# Pairing a minibinder with a strand of an IS200-like transposase

A methionine projects from a helix beside a β-strand in the target, a bacterial transposase IS200-like domain-containing protein. The site offers a binder both a greasy surface and exposed backbone for hydrogen bonding. All structures and binding effects here are computed, and only experiments could confirm them.

Target sequence: MANYRNGSHTVYDIKYHFVWITKYRYEVLKGDVAFRLRDLLRQGCDSQGIKILQGNIQPDHVYMLLSCPANLAPSEIMQNLKGKSSKLLQEEFPKLKKKYW

Starting minibinder, 71 residues: ELRFYRVVIIMYPDPNEPPEEEPYFFLVMPDEYEDVKRIAREIARDYKEELEKEYGRPIKVEFRIYKEPLR

The predicted pose of the binder on its target:
Amino acid sequence: MANYRNGSHTVYDIKYHFVWITKYRYEVLKGDVAFRLRDLLRQGCDSQGIKILQGNIQPDHVYMLLSCPANLAPSEIMQNLKGKSSKLLQEEFPKLKKKYW
Amino acid sequence: ELRFYRVVIIMYPDPNEPPEEEPYFFLVMPDEYEDVKRIAREIARDYKEELEKEYGRPIKVEFRIYKEPLR
């Protein structure tokens, strides 16, 4: 079984630009919501071994430049980050329910 | 349901060499495709302006949008 990951993870060299938009472009990612979303994205990236190189949260969309392990598909990364952050964010800010992605 | 797009910015700093490509991934709703196109044009324009400053001559930049499966 070939393992091209050595113990140092020195081959993390796949950088992706990710963009996603809130449901219906609602401008909901502001203030405490935006601060909390930033924390949730950091946690989600840490849990997958992903490094955040750049990040920008606007009221209606998120941009990130991420350094990702080669074995993770970009669609899986994006669905995981958006899904987990959305779930937790809606639990903490119930007014986002049905208005957030 | 969500759609996954790969937007490839294609840059020609040297017309005699293969172009340089930079992918951007979008996760959007189906009715947001026009937003993807608008943002892609903005990204391409920014690359064009930066490259033209760097090289001191006109640089061709374009983009292509590919719908990708969710995997």

The binder's second strand pairs with target H17 and V19, while its F4 and L27 lean on that methionine, M78. Each mutant is made from the working design, the best so far, and compared with it. Substitutions always refer to the binder.

## The paired strand and its surroundings

F26I with L70Q is predicted to impair binding. In the working design, strand residue F26 rests on target V19 and loop residue L70 on target Q79. The mutant cannot be placed reliably, and either the lost ring or the more polar loop could be responsible.

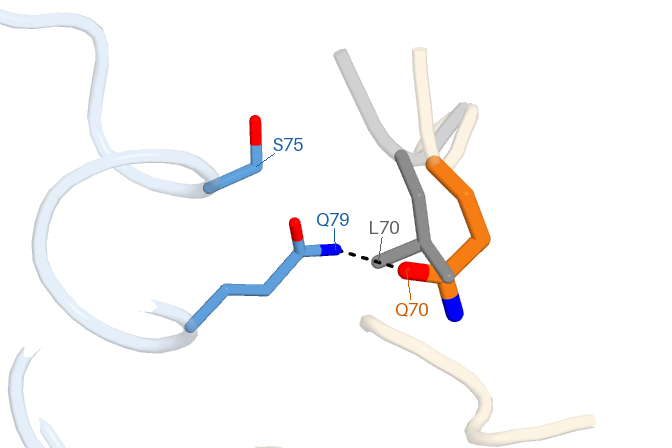
L70Q near target S75 and Q79, with the old side chain gray, the new one orange and target residues blue. The close-ups each come from a single predicted structure, whose polar contacts are dashed; the description keeps to bonds found in a majority of the models.

E52D is predicted to be neutral and is not kept. It shortens an acidic side chain in the binder's helix, and neither version makes steady contact with the target.

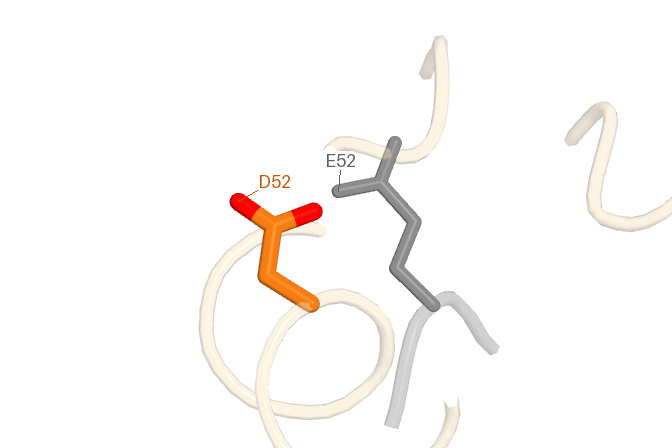
E52D, with no target residue close enough to draw.

Together, Y24H, L27F and E32D give a predicted loss. Originally Y24 lies against target H17 and Y63, L27 against M78, Q79 and K82, and loop residue E32 against I21. No dependable pose emerges, so crowding by the larger F27 is only one possibility.

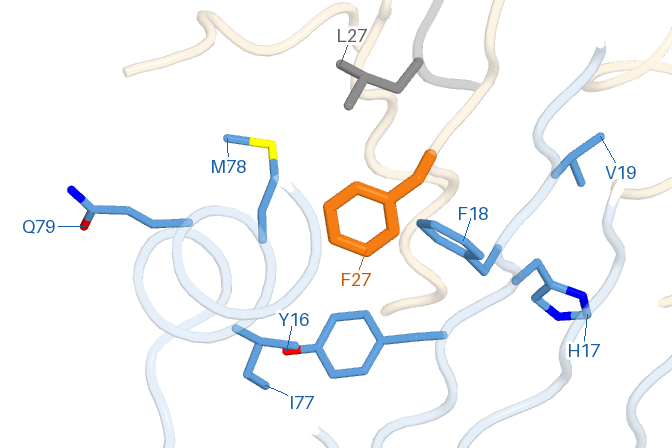
L27F among target Y16 to V19 and I77 to Q79.

With F4M, Y24F and D35E, predicted affinity is essentially unchanged, and the working design stays. On the first strand, M4 keeps target S75 and M78 but loses P74. F24 holds target H17 without Y63, and helix residue E35 preserves the salt bridge to target R25. The tyrosine hydroxyl appears dispensable.

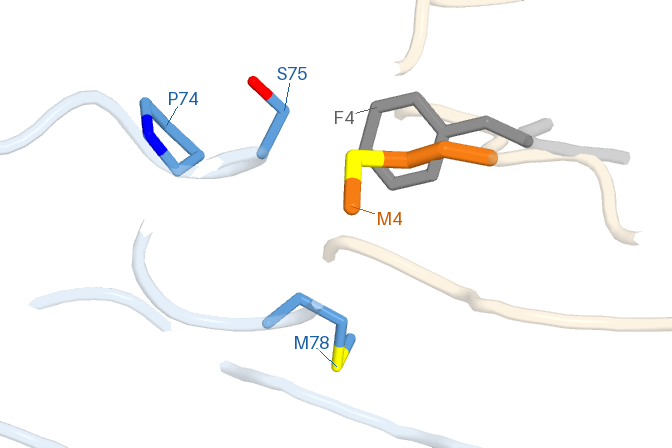
F4M beside target P74, S75 and M78.

## The aromatic stretch of the second strand

L2W, Y24I and F26D produce a large predicted loss. Loop residue L2 only grazes target K82, whereas the other two substitutions remove rings from target H17 and V19. The model finds no convincing arrangement, perhaps because a carboxylate is a poor partner for valine.

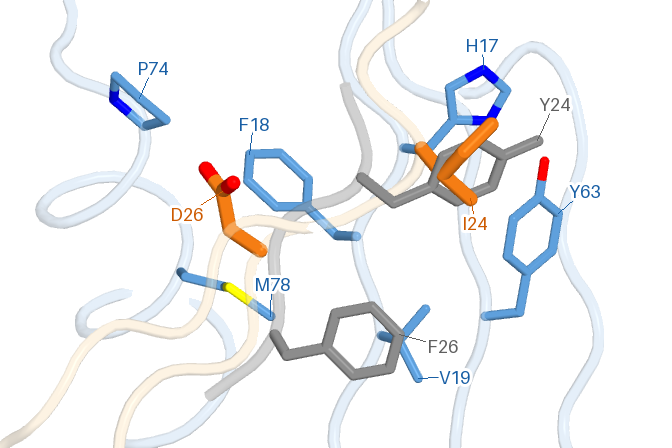
Y24I and F26D, overlaid on the earlier pose, near target H17, V19 and Y63.

The combination F25D, D35E and L70I is predicted to be strongly deleterious. F25 nestles among target Y16, F18 and P74 while its backbone bonds to H17 and V19. Burying a charge there would be costly, although the mutant's uncertain pose and other substitutions leave the cause unproven.

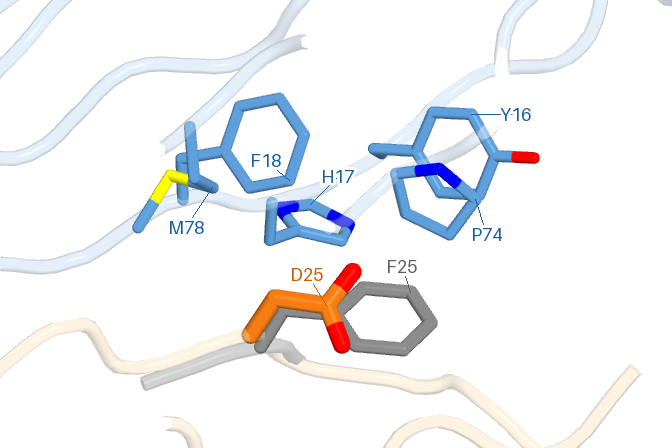
F25D near target Y16, F18 and P74.

For F25Y, L27R and D35N, predicted affinity is much lower, and no trustworthy complex forms in the model. They add a hydroxyl to a hydrophobic niche, put a positive charge where leucine met target M78 and K82, and neutralize the partner of target R25. Any of these might contribute.

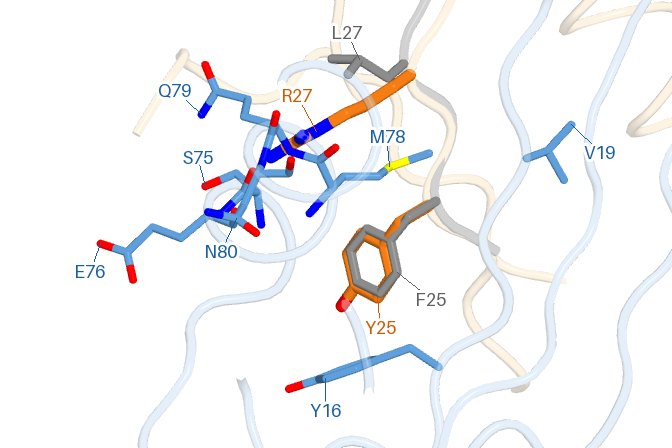
F25Y and L27R, overlaid on the earlier pose, near target Y16, V19, M78 and Q79.

Y24R, D35N and R71N are predicted to impair binding severely. The terminal R71 has no steady contact to lose, so suspicion falls on the ring removed from target H17 and the charge removed near target R25. The docking is too uncertain to distinguish them.

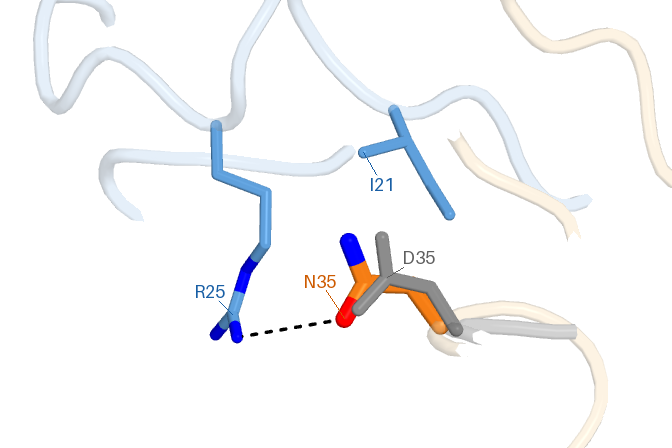
D35N near target I21 and R25.

## The target helix and the strand's flanks

L2W, P23W and L27A bring a predicted gain, and this mutant becomes the working design. W2 reaches target M78, while A27 retains M78, K82 and its backbone bond to V19. P23 merely brushed target H17, but W23 bonds to that backbone and lies against target Y16. Unlike proline, tryptophan has an amide hydrogen to donate, which may extend the strand pairing. The bridge from D35 to target R25 drops out, and no substitution can be credited alone.

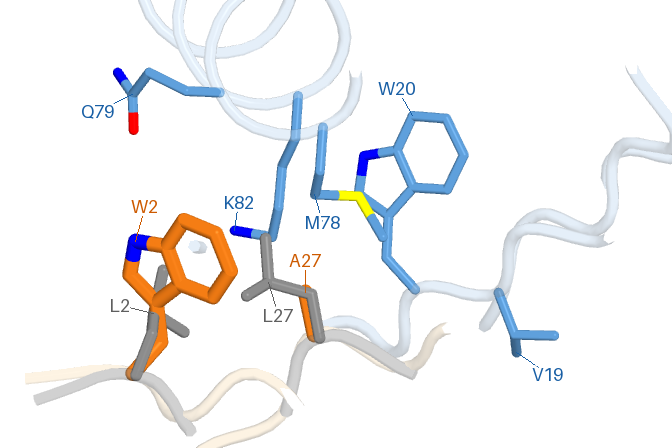
L27A and L2W near target V19, W20, M78, Q79 and K82.

Y24L, R38G and P69F lead to a steep predicted loss, leaving the pose unresolved. Glycine removes a like charge near target R25 but may weaken the binder's helix. Position 24 again gives up its ring on target H17, and a bulky residue replaces a loop proline that skims target S75.

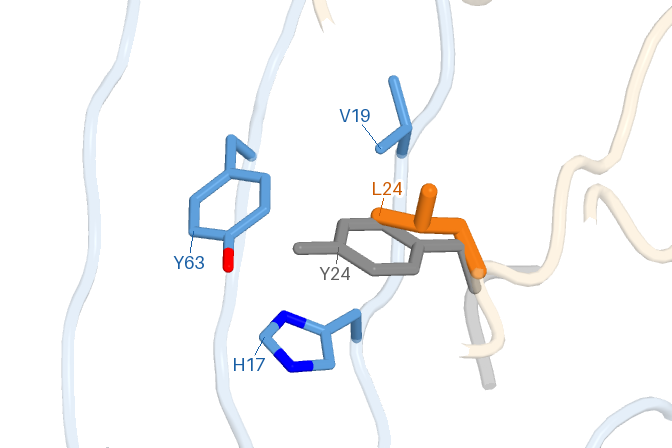
Y24L near target H17, V19 and Y63.

With F25W, D31Y and P69T, predicted affinity is far lower. Loop residues D31 and P69 make only glancing contacts, whereas F25 sits among target Y16, F18 and P74. An indole may be too large there, though no reliable model shows it.

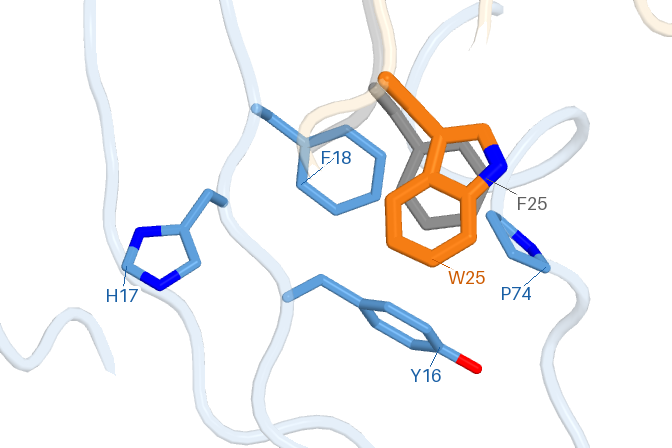
F25W near target Y16, H17, F18 and P74.

K53R with K67L is predicted to improve binding, and both are kept. These positions, in the binder's helix and third strand, have no steady target contact before or after, so the contacts do not explain the result.

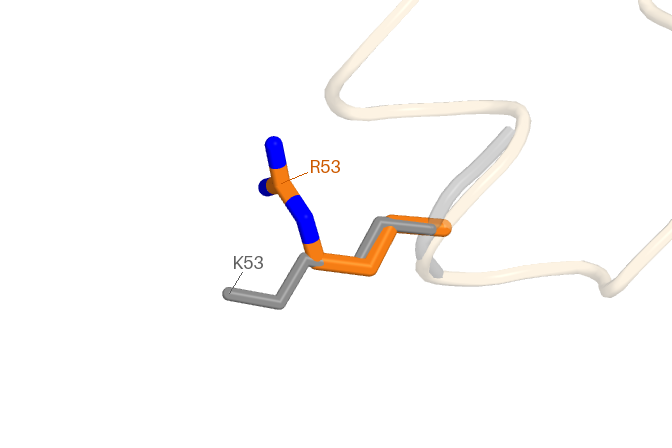
K53R, with no target residue close enough to draw.

The pair F26E and P69F is predicted to be highly deleterious. The complex becomes uncertain as another carboxylate replaces the ring on target V19. That fits a preference for a hydrophobic partner, but the enlarged loop residue near target S75 could also matter.

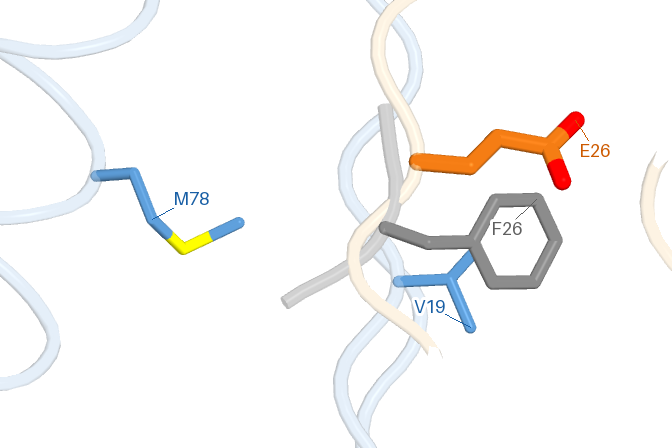
F26E near target V19 and M78.

F4L alone is predicted to be beneficial and joins the working design. Leucine keeps target S75 and M78 while giving up P74. A smaller aliphatic group may settle more comfortably against the helix, though the contacts show no added grip.

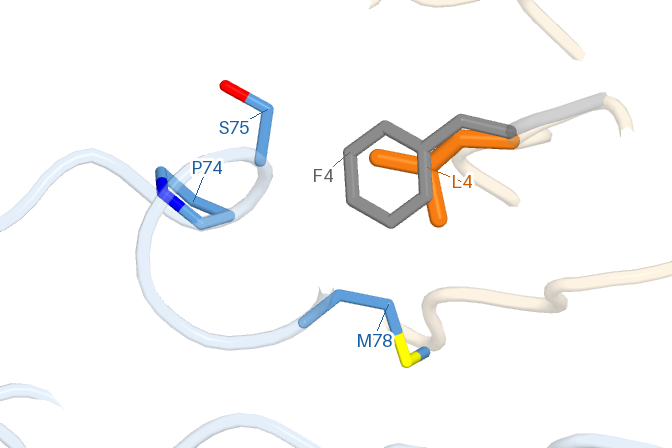
F4L beside target P74, S75 and M78.

## Around target M78 and Q79

Reverting two positions with W23P and A27L causes a large predicted loss. P23 forfeits the backbone bond to target H17 and the contact with Y16. L27 reaches target Q79 but loses W20 and a backbone bond to I21, both made by A27 at this stage. W2 and L4 also leave target M78, suggesting that leucine competes with them for room.

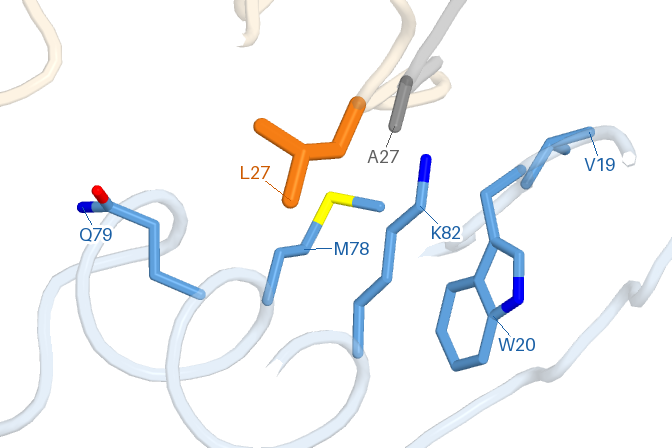
A27L near target V19, W20, M78, Q79 and K82.

Y24N, D35N and P69L are predicted to impair binding greatly, and the binder has no settled position. Polar asparagine replaces the ring on target H17, and the loop changes near target S75. The salt bridge to target R25, present again in the working design, also loses its acid.

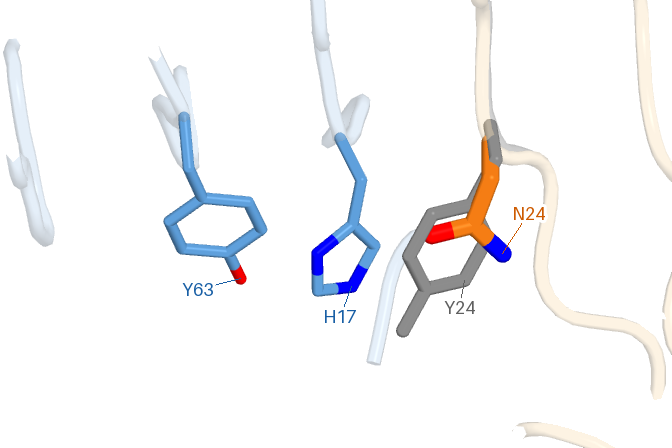
Y24N near target H17 and Y63.

For F25Y with A27S, predicted affinity is lower. Y25 keeps phenylalanine's contacts, and S27 gains a hydrogen bond to target K82 while losing W20 and I21. The binder shifts, and W2 slips off target K82. Either new hydroxyl may suit these largely nonpolar surroundings poorly.

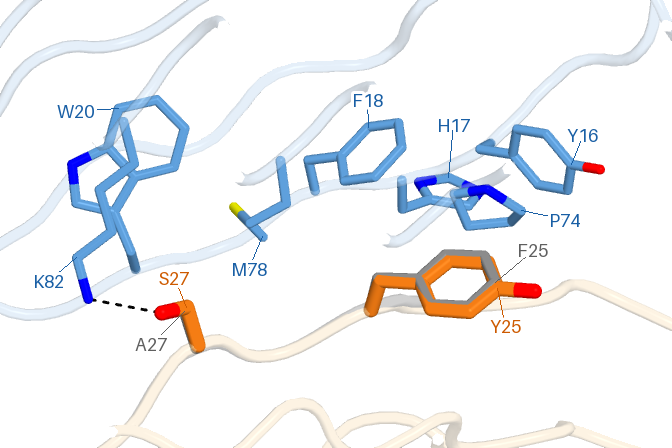
F25Y and A27S near target Y16, F18, W20, P74, M78 and K82.

E1H, M29E and R71H yield a predicted gain and are all carried forward. H71 makes a hydrogen bond involving backbone with target Q79, which R71 only brushed. Loop residue E29 comes just within reach of target K23, a possible charge attraction, while position 1 remains without steady contact. Their separate contributions are unknown.

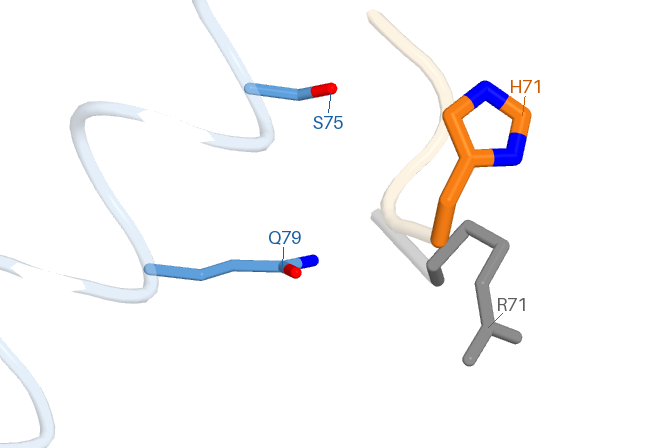
R71H near target S75 and Q79.

A27V alone is predicted to be strongly deleterious. Valine keeps target V19, M78 and K82, and even adds contact with W20 and a backbone bond to I21, which the current working design lacks. The contacts do not explain the loss, but a branched side chain may strain a tight space.

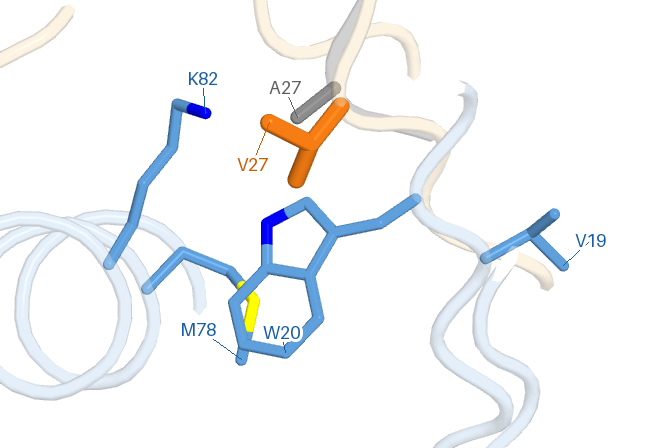
A27V near target V19, W20, M78 and K82.

## The interface as a whole

The best design carries E1H, L2W, F4L, P23W, L27A, M29E, K53R, K67L and R71H. Its predicted affinity is much higher than that of the start, and its interface is modelled with confidence.

Final sequence: HWRLYRVVIIMYPDPNEPPEEEWYFFAVEPDEYEDVKRIAREIARDYKEELEREYGRPIKVEFRIYLEPLH

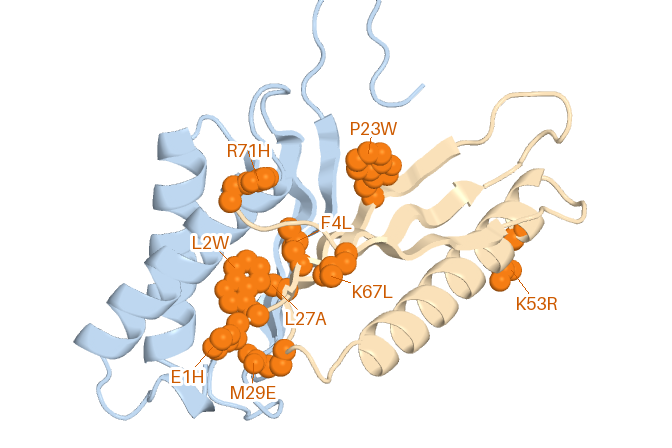
The final complex, with the target pale blue, the binder pale orange and side chains that differ from the start as orange spheres.

The predictions favor a strand paired with target H17 and V19 through binder positions 23, 25 and 27, with an aromatic side chain on each of positions 23 to 26. W23 covers target Y16, tyrosine or phenylalanine at 24 meets H17, F25 fits among Y16, F18 and P74, and F26 covers V19. Against the target helix, they favor a small A27 alongside W2 and L4 around M78, with L70 and H71 at Q79.

They disfavor proline at 23, bulk or branching at 27, and charged or small polar residues at 24 to 26. Most of this evidence comes from combined substitutions, and the clearest individual preferences are leucine over phenylalanine at 4 and alanine over valine at 27.